# An antibody Fv against ferrous iron transport protein A

A leucine on a strand of ferrous iron transport protein A, from the Terrabacteria group, offered an antibody two kinds of contact: a nonpolar side chain to cover and a backbone to hydrogen-bond with. The surrounding site included helices and loops that mixed hydrophobic residues with arginines.

Target sequence: MNTTLDRLSPGETATVTALDVEGPQRRRLMDLGILPGTRIRADRSSPLGDPTAYLVRGSLLVLRRNHAGRIHVDRHQG

Starting Fv: VH: EVQLVESGGGLVQPGGSLRLSCAASGFTLSDYIMVWVRQAPGKGLEWVAFIEHIFGDTYYADTMKGRFTISRDNSKNTLYLQMNSLRAEDTAVYYCTRISVVKIISGVWGQGTLVTVSS VL: DIQMTQSPSSLSASVGDRVTITCSASSSVDWAYWYQQKPGKSPKPWIYRTSNLESGVPSRFSGSGSGTDFTLTISSLQPEDFATYYCQHGSGPGGTFGQGTKVEIK

This is the structural model for those sequences.
Amino acid sequence: MNTTLDRLSPGETATVTALDVEGPQRRRLMDLGILPGTRIRADRSSPLGDPTAYLVRGSLLVLRRNHAGRIHVDRHQG
Amino acid sequence: EVQLVESGGGLVQPGGSLRLSCAASGFTLSDYIMVWVRQAPGKGLEWVAFIEHIFGDTYYADTMKGRFTISRDNSKNTLYLQMNSLRAEDTAVYYCTRISVVKIISGVWGQGTLVTVSS
Amino acid sequence: DIQMTQSPSSLSASVGDRVTITCSASSSVDWAYWYQQKPGKSPKPWIYRTSNLESGVPSRFSGSGSGTDFTLTISSLQPEDFATYYCQHGSGPGGTFGQGTKVEIK
Repeated sequence: MNTTLDRLSPGETATVTALDVEGPQRRRLMDLGILPGTRIRADRSSPLGDPTAYLVRGSLLVLRRNHAGRIHVDRHQG
Repeated sequence: EVQLVESGGGLVQPGGSLRLSCAASGFTLSDYIMVWVRQAPGKGLEWVAFIEHIFGDTYYADTMKGRFTISRDNSKNTLYLQMNSLRAEDTAVYYCTRISVVKIISGVWGQGTLVTVSS
Repeated sequence: DIQMTQSPSSLSASVGDRVTITCSASSSVDWAYWYQQKPGKSPKPWIYRTSNLESGVPSRFSGSGSGTDFTLTISSLQPEDFATYYCQHGSGPGGTFGQGTKVEIK
């Protein structure tokens, strides 16, 4: 199921399909290993609801909804 | 050696303003999530504000309600906390901390700087 | 906001005692984090991701738990363990801290 990262529920895992992010921020995300095929999980205990914490290869990523909405993912649960 | 040194604390009257600094050495500050945490005398720890390292977005605890601003100057490797409209309940030691993005804990702490808000 | 409630608020125990501190979250969290603070000093990171000891932390310390309930245990209390211990929730930097547990040696 194709969607964007901001639409994941707490605890949900998805696979990155595309980055709609440009410039230095794109490079920083790619340096963290956020590429098509990378698995990413929404934190079950996001402290704010927006932003949301995500786990990528055990590393922390904190994104506002508008930034998470630019990361396209394929949802693992139906 | 990784080090954080806070400065800028002092005595200020209610309604006043103060800017805290946190000088970082041994690492590049903009590569990490940086947090201000405070501790009122005899009380526990309370996060105040943080700035994340990808987009530079800033976040604040609800109790600060637009009175505080976190920022950084990458050329000086320094984190700031601008505090406005100070109240007696803002009296605390203010710590600068660095989050380990792998361990996801405040792994490095400064020694703190005391802010006293009193008439 | 997820609240973290520590129990007890304080305790006194003898050298050699087993000490257990609990931390309860108001809703489910992925991880608990623990800090040790001695009077007049900055907090030190102590246990990360519920059960992993920071470098230099003695093996008499352990952490466990999941969901809403987490514990820090000292298997045989030593005089240098006199401190206040704080838990913190979540995988984000905006996680709230517990109110602290002061451990005193009898």

HC and LC mark residues of the antibody's heavy and light chains, and unprefixed residues belong to the target. Numbering is sequential along each chain. All structures and binding effects described here were predicted by computation, and none was measured in a laboratory. Each variant was built on, and compared with, the best design so far, called the working design.

## Heavy-chain contacts with the strands and helices

The first variant combined HC Asp57→Met and HC Tyr59→His in CDR-H2. The aspartate had formed a salt bridge with Arg64 and a hydrogen bond with His67, while the tyrosine lay against Pro51, Val62 and Arg64. The pair was predicted to weaken binding and was dropped. Methionine still touched Arg64 and His67 but made neither polar interaction, and histidine no longer reached Val62. Either loss could have contributed.

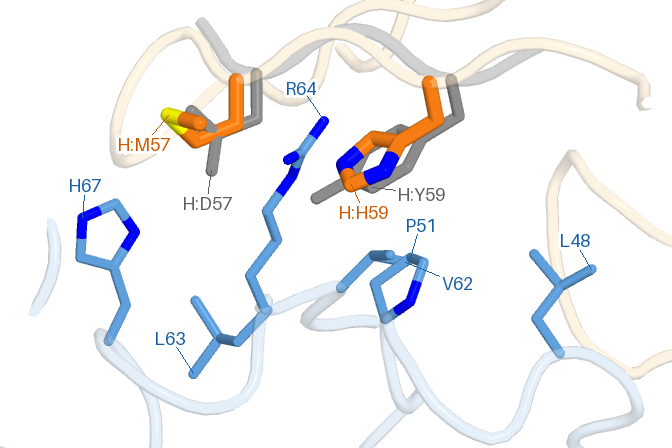
HC Asp57→Met and HC Tyr59→His near Pro51, Val62, Arg64 and His67, with old side chains gray, new ones orange and target residues blue. Dashes in these pictures mark polar contacts in a single prediction; the text counts only contacts that most of the models share.

Next came HC Phe55→Ile with HC Ile104→Met. The phenylalanine had nestled among Val21, Gln25, Leu63 and His67, and the isoleucine, in CDR-H3, rested on Leu60. This variant came out behind in the prediction and was set aside. HC Ile55 fell short of Val21, whereas HC Met104 kept Leu60 and added Leu55. Poorer filling of the ring's pocket was a plausible cause, although the methionine might also have cost something.

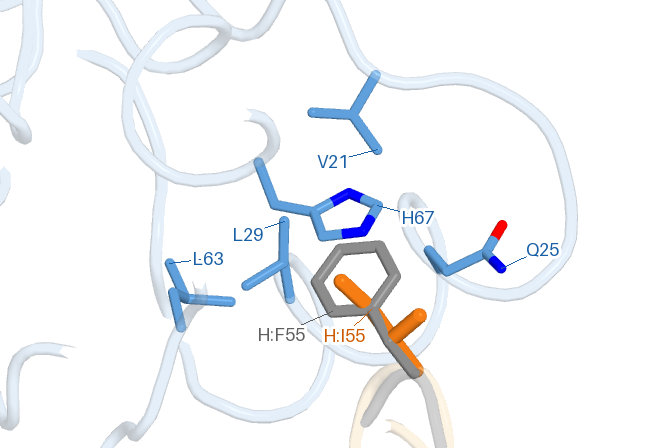
HC Phe55→Ile among Val21, Gln25, Leu63 and His67.

## CDR-L3, CDR-H2 and the target's loops

LC His89→Tyr changed a CDR-L3 residue that had only grazed Ser45 and Pro47. The mutation was predicted to strengthen binding and entered the working design. Tyrosine settled against both residues, suggesting that its longer side chain closed a gap beside this loop.

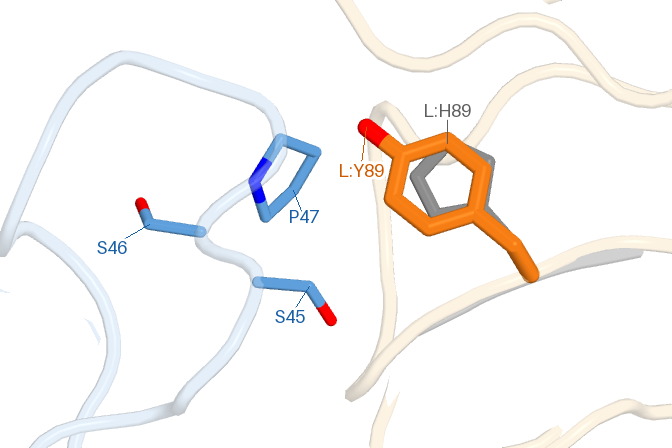
LC His89→Tyr beside Ser45, Ser46 and Pro47.

HC Thr58→Lys replaced a residue that hydrogen-bonded to Arg64 through its backbone. Predicted binding was essentially unchanged, so threonine stayed. Lysine made the same bond, which presumably depended little on the side chain.

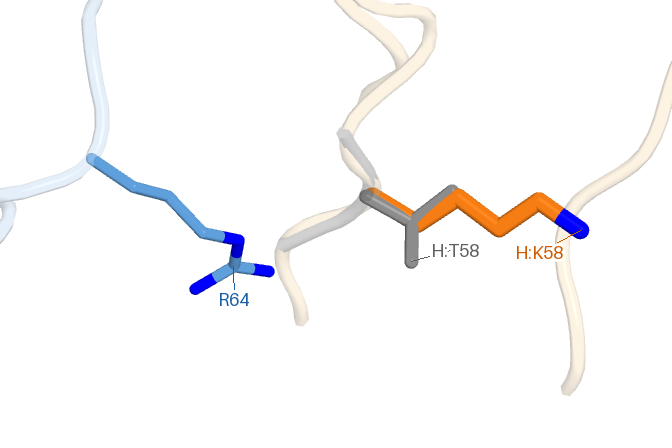
HC Thr58→Lys next to Arg64.

Another variant paired HC Glu52→Lys with LC Ser91→Ala. The glutamate had made only glancing contact with Val62, and the serine sat against Asp43 and hydrogen-bonded to it. The variant came out far behind in the prediction and was discarded. Its complex could not be modelled reliably, leaving no new contacts to interpret. Reversing a negative charge near an arginine-rich surface might have been unfavorable, but the two mutations were not separated.

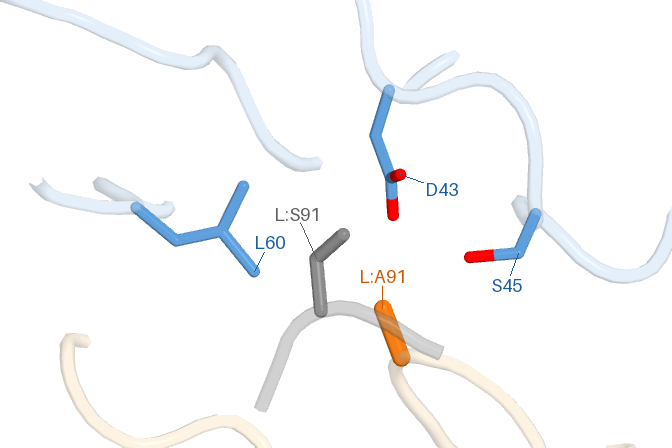
LC Ser91→Ala with Asp43, Ser45 and Leu60.

LC Ser91→Tyr then altered that partner of Asp43 on its own. The prediction was about level with the working design, which kept its serine. Tyrosine leaned on Ser45 and Ala53 instead, and LC Asp30 lost a hydrogen bond to the Arg44 backbone. The bond to Asp43 therefore seemed dispensable, at least when new packing could compensate.

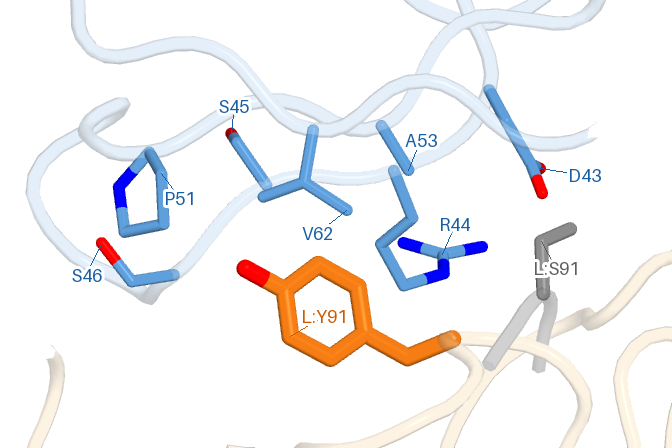
LC Ser91→Tyr near Asp43, Arg44, Ser45 and Ala53.

HC Phe55→Gly was combined with HC Tyr59→Phe. The first position had filled the pocket lined by Val21, Gln25, Leu63 and His67. The tyrosine by now touched Leu48, Val62 and Arg64 and hydrogen-bonded to the Arg64 backbone. Together the mutations were predicted to weaken binding greatly, and neither was kept. No dependable bound arrangement emerged. Glycine probably emptied the pocket and loosened CDR-H2, though loss of the tyrosine hydroxyl could have added to the effect.

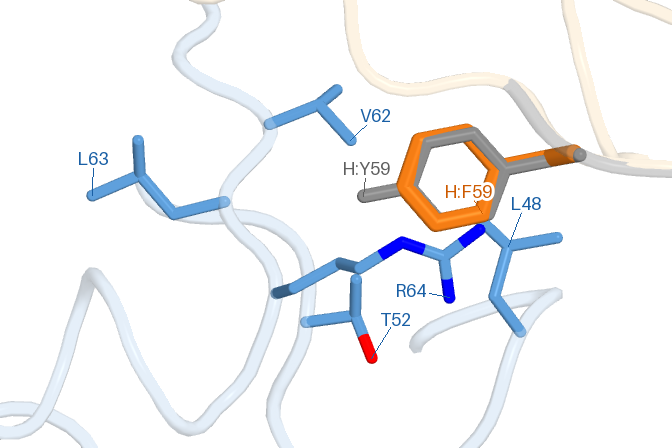
HC Tyr59→Phe, laid onto the earlier design's pose, near Leu48, Val62 and Arg64.

The following variant carried HC Tyr59→Val and LC Gly92→Ile. It removed the same tyrosine from Leu48, Val62 and Arg64, and replaced a glycine that merely brushed Leu60. It came out ahead in the prediction, and both mutations joined the working design. Valine touched Pro51, while isoleucine reached Pro47, Leu48, Ala53 and Val62. The new hydrophobic packing may have outweighed the losses, which included the salt bridge from HC Asp57 to Arg64 and the bond from LC Asp30 to the Arg44 backbone. Neither mutation could be credited alone.

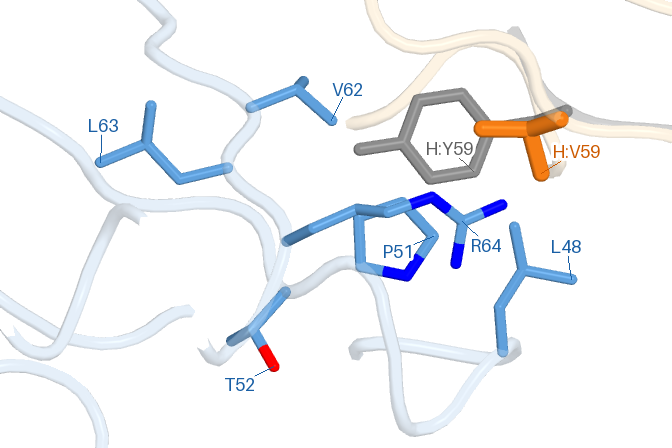
HC Tyr59→Val with Leu48, Pro51, Val62 and Arg64.

## CDR-H1 at the helix

HC Ser30→Asp changed a residue whose backbone hydrogen-bonded to Arg28. It made no appreciable difference to predicted binding and was not adopted. Aspartate preserved that bond and added a salt bridge to Arg28. The cost of stripping water from the charged groups may have cancelled their attraction.

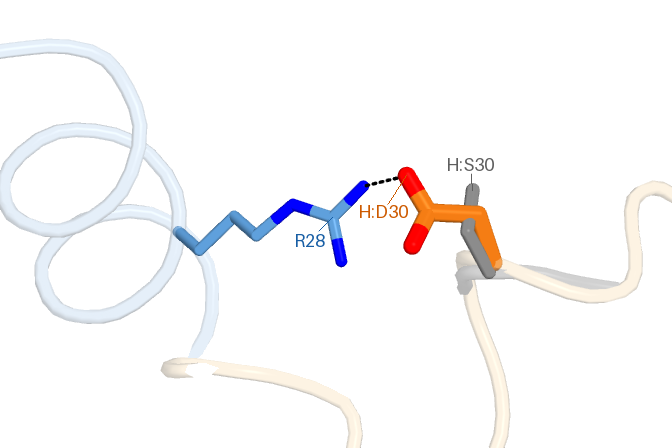
HC Ser30→Asp beside Arg28.

## CDR-L3 around Pro47

LC Tyr89→Thr removed a ring that now rested on Pro47. The variant came out about even in the prediction, and tyrosine remained. Threonine made no consistent contact with the target, but LC Ser91 gained packing against Pro47 and a hydrogen bond to the Ser45 backbone, possibly making up the difference.

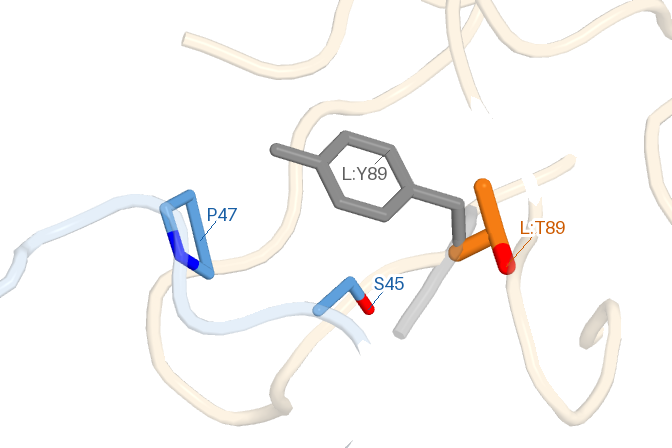
LC Tyr89→Thr near Ser45 and Pro47.

LC Gly95→Tyr put a large side chain where glycine had scarcely reached Pro47. Predicted binding held steady, and the mutation was left out. The ring covered Pro47 and Leu48, and LC Asp30 gained contact with Arg44, but HC Phe50 lost contact with Leu48. The variant seemed to trade one source of packing for another.

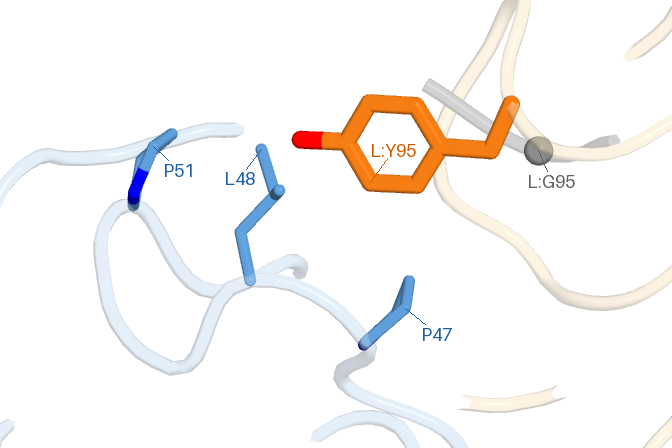
LC Gly95→Tyr with Pro47, Leu48 and Pro51.

LC Tyr89→His restored the starting residue in place of the tyrosine on Pro47. The prediction was again much the same, and the working design kept tyrosine. Histidine also lay against Pro47, LC Ile2 and LC Pro93 gained contacts with Pro47 and Val62 respectively, and HC Phe50 lost Leu48. Tyrosine's earlier advantage apparently depended on its surroundings, which had since acquired HC Val59 and LC Ile92.

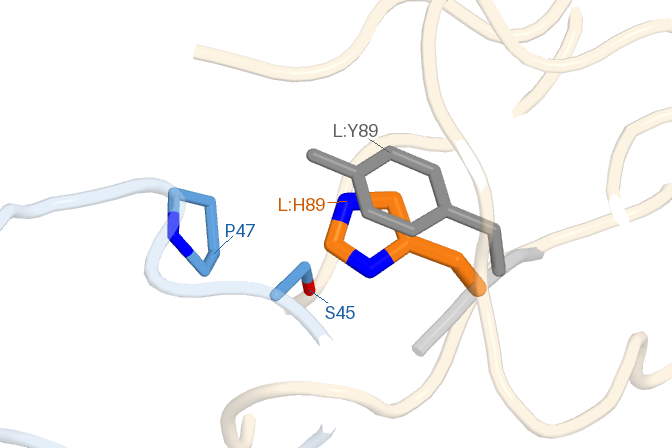
LC Tyr89→His beside Ser45 and Pro47.

## The heavy chain at Leu60 and Arg28

HC Ile104→Leu exchanged a side chain resting on Leu60 for its isomer. The exchange was predicted to weaken binding and was rejected. Leucine still touched Leu60, but nearby HC Val101 no longer packed there. Isoleucine's branching close to the backbone may have helped shape CDR-H3 around the target leucine.

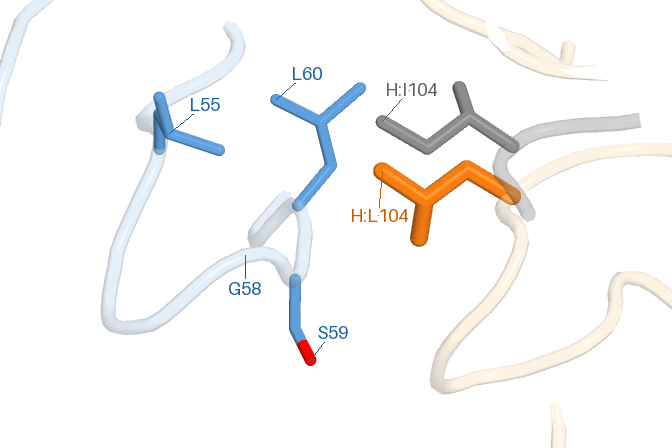
HC Ile104→Leu near Leu55, Gly58, Ser59 and Leu60.

HC His53→Glu altered a CDR-H2 residue that hydrogen-bonded to Arg28 through its backbone. This variant came out ahead in the prediction and became the working design. Glutamate retained the bond and also lay against Arg28. HC Ile54 exchanged Leu61 for Gln25, and LC Tyr89 regained Ser45. A negative charge plausibly suited the arginine, but no salt bridge was modelled, and the level result for HC Ser30→Asp suggested that placement and packing mattered too.

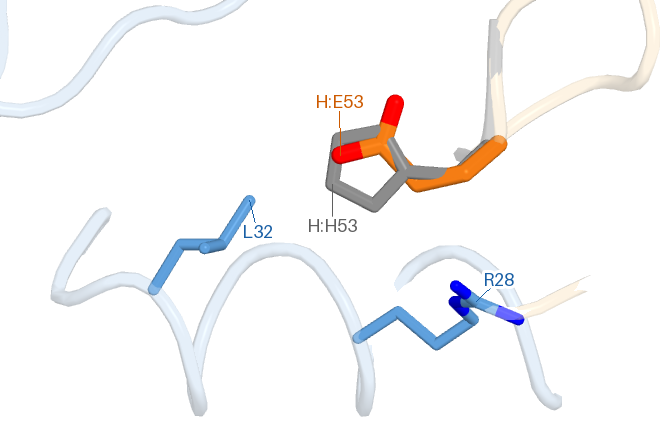
HC His53→Glu with Arg28 and Leu32.

HC Val101→Ser replaced a residue that both packed against Leu60 and shared a backbone-to-backbone hydrogen bond with it. Binding was predicted to weaken, so valine stayed. Serine only skimmed Gly58, Ser59 and Leu60, and the backbone bond disappeared. HC Ile104 gained contact with Ser59, but LC Tyr89 lost Ser45 and HC Arg72 came near the similarly charged Arg28. Valine favors an extended backbone and probably helped hold the loop against the strand.

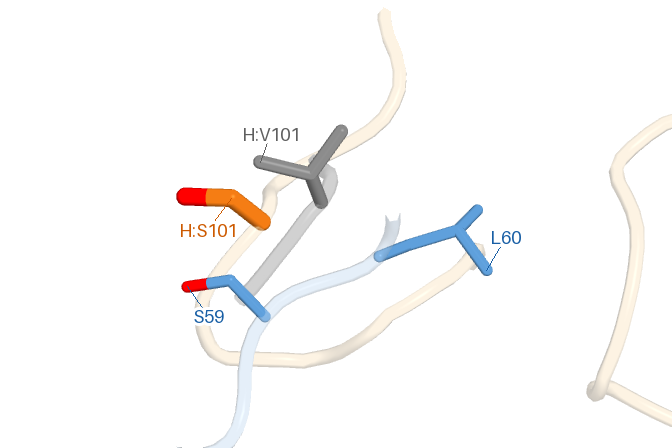
HC Val101→Ser beside Ser59 and Leu60.

## The whole interface

The best design carried HC His53→Glu, HC Tyr59→Val, LC His89→Tyr and LC Gly92→Ile. It came out far ahead of the starting Fv in the prediction, and its interface was modelled with confidence.

Final Fv: VH: EVQLVESGGGLVQPGGSLRLSCAASGFTLSDYIMVWVRQAPGKGLEWVAFIEEIFGDTVYADTMKGRFTISRDNSKNTLYLQMNSLRAEDTAVYYCTRISVVKIISGVWGQGTLVTVSS VL: DIQMTQSPSSLSASVGDRVTITCSASSSVDWAYWYQQKPGKSPKPWIYRTSNLESGVPSRFSGSGSGTDFTLTISSLQPEDFATYYCQYGSIPGGTFGQGTKVEIK

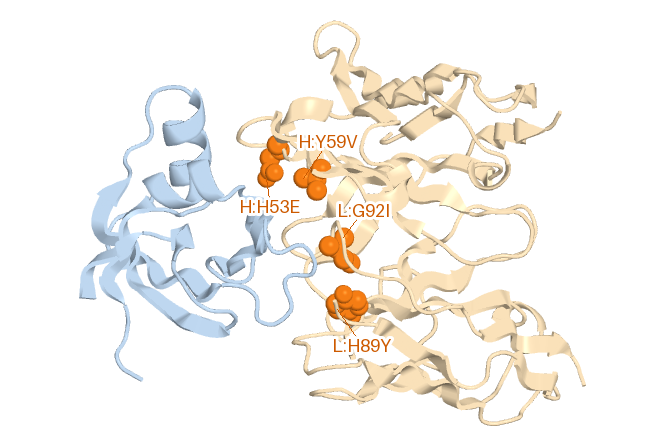
The final complex, with the target pale blue, the antibody pale orange and side chains that differ from the start as orange spheres.

Against this target, the predictions favored branched hydrophobic side chains at Leu60, specifically HC Val101 and HC Ile104, with the backbone hydrogen bond intact. At the helices they favored glutamate at HC 53 beside Arg28 and, judging from paired mutations only, a large aromatic ring at HC 55. HC Ile54 and HC Phe50 supplied further packing but were never varied. Acidic residues met the arginines, with HC Asp31 at Arg28, HC Asp57 at Arg64 and LC Asp30 at Arg41 and Arg44.

Around Pro47 and Pro51, the predictions favored HC Val59 together with LC Ile92, although the isoleucine was not among the final model's clear contacts. LC 89 by then tolerated tyrosine, histidine or threonine, and added bulk at LC 91 or LC 95 brought no predicted gain. The changes to avoid were serine at HC 101, leucine at HC 104 and, less certainly because each came with another mutation, a smaller residue at HC 55, methionine at HC 57 or a positive charge at HC 52.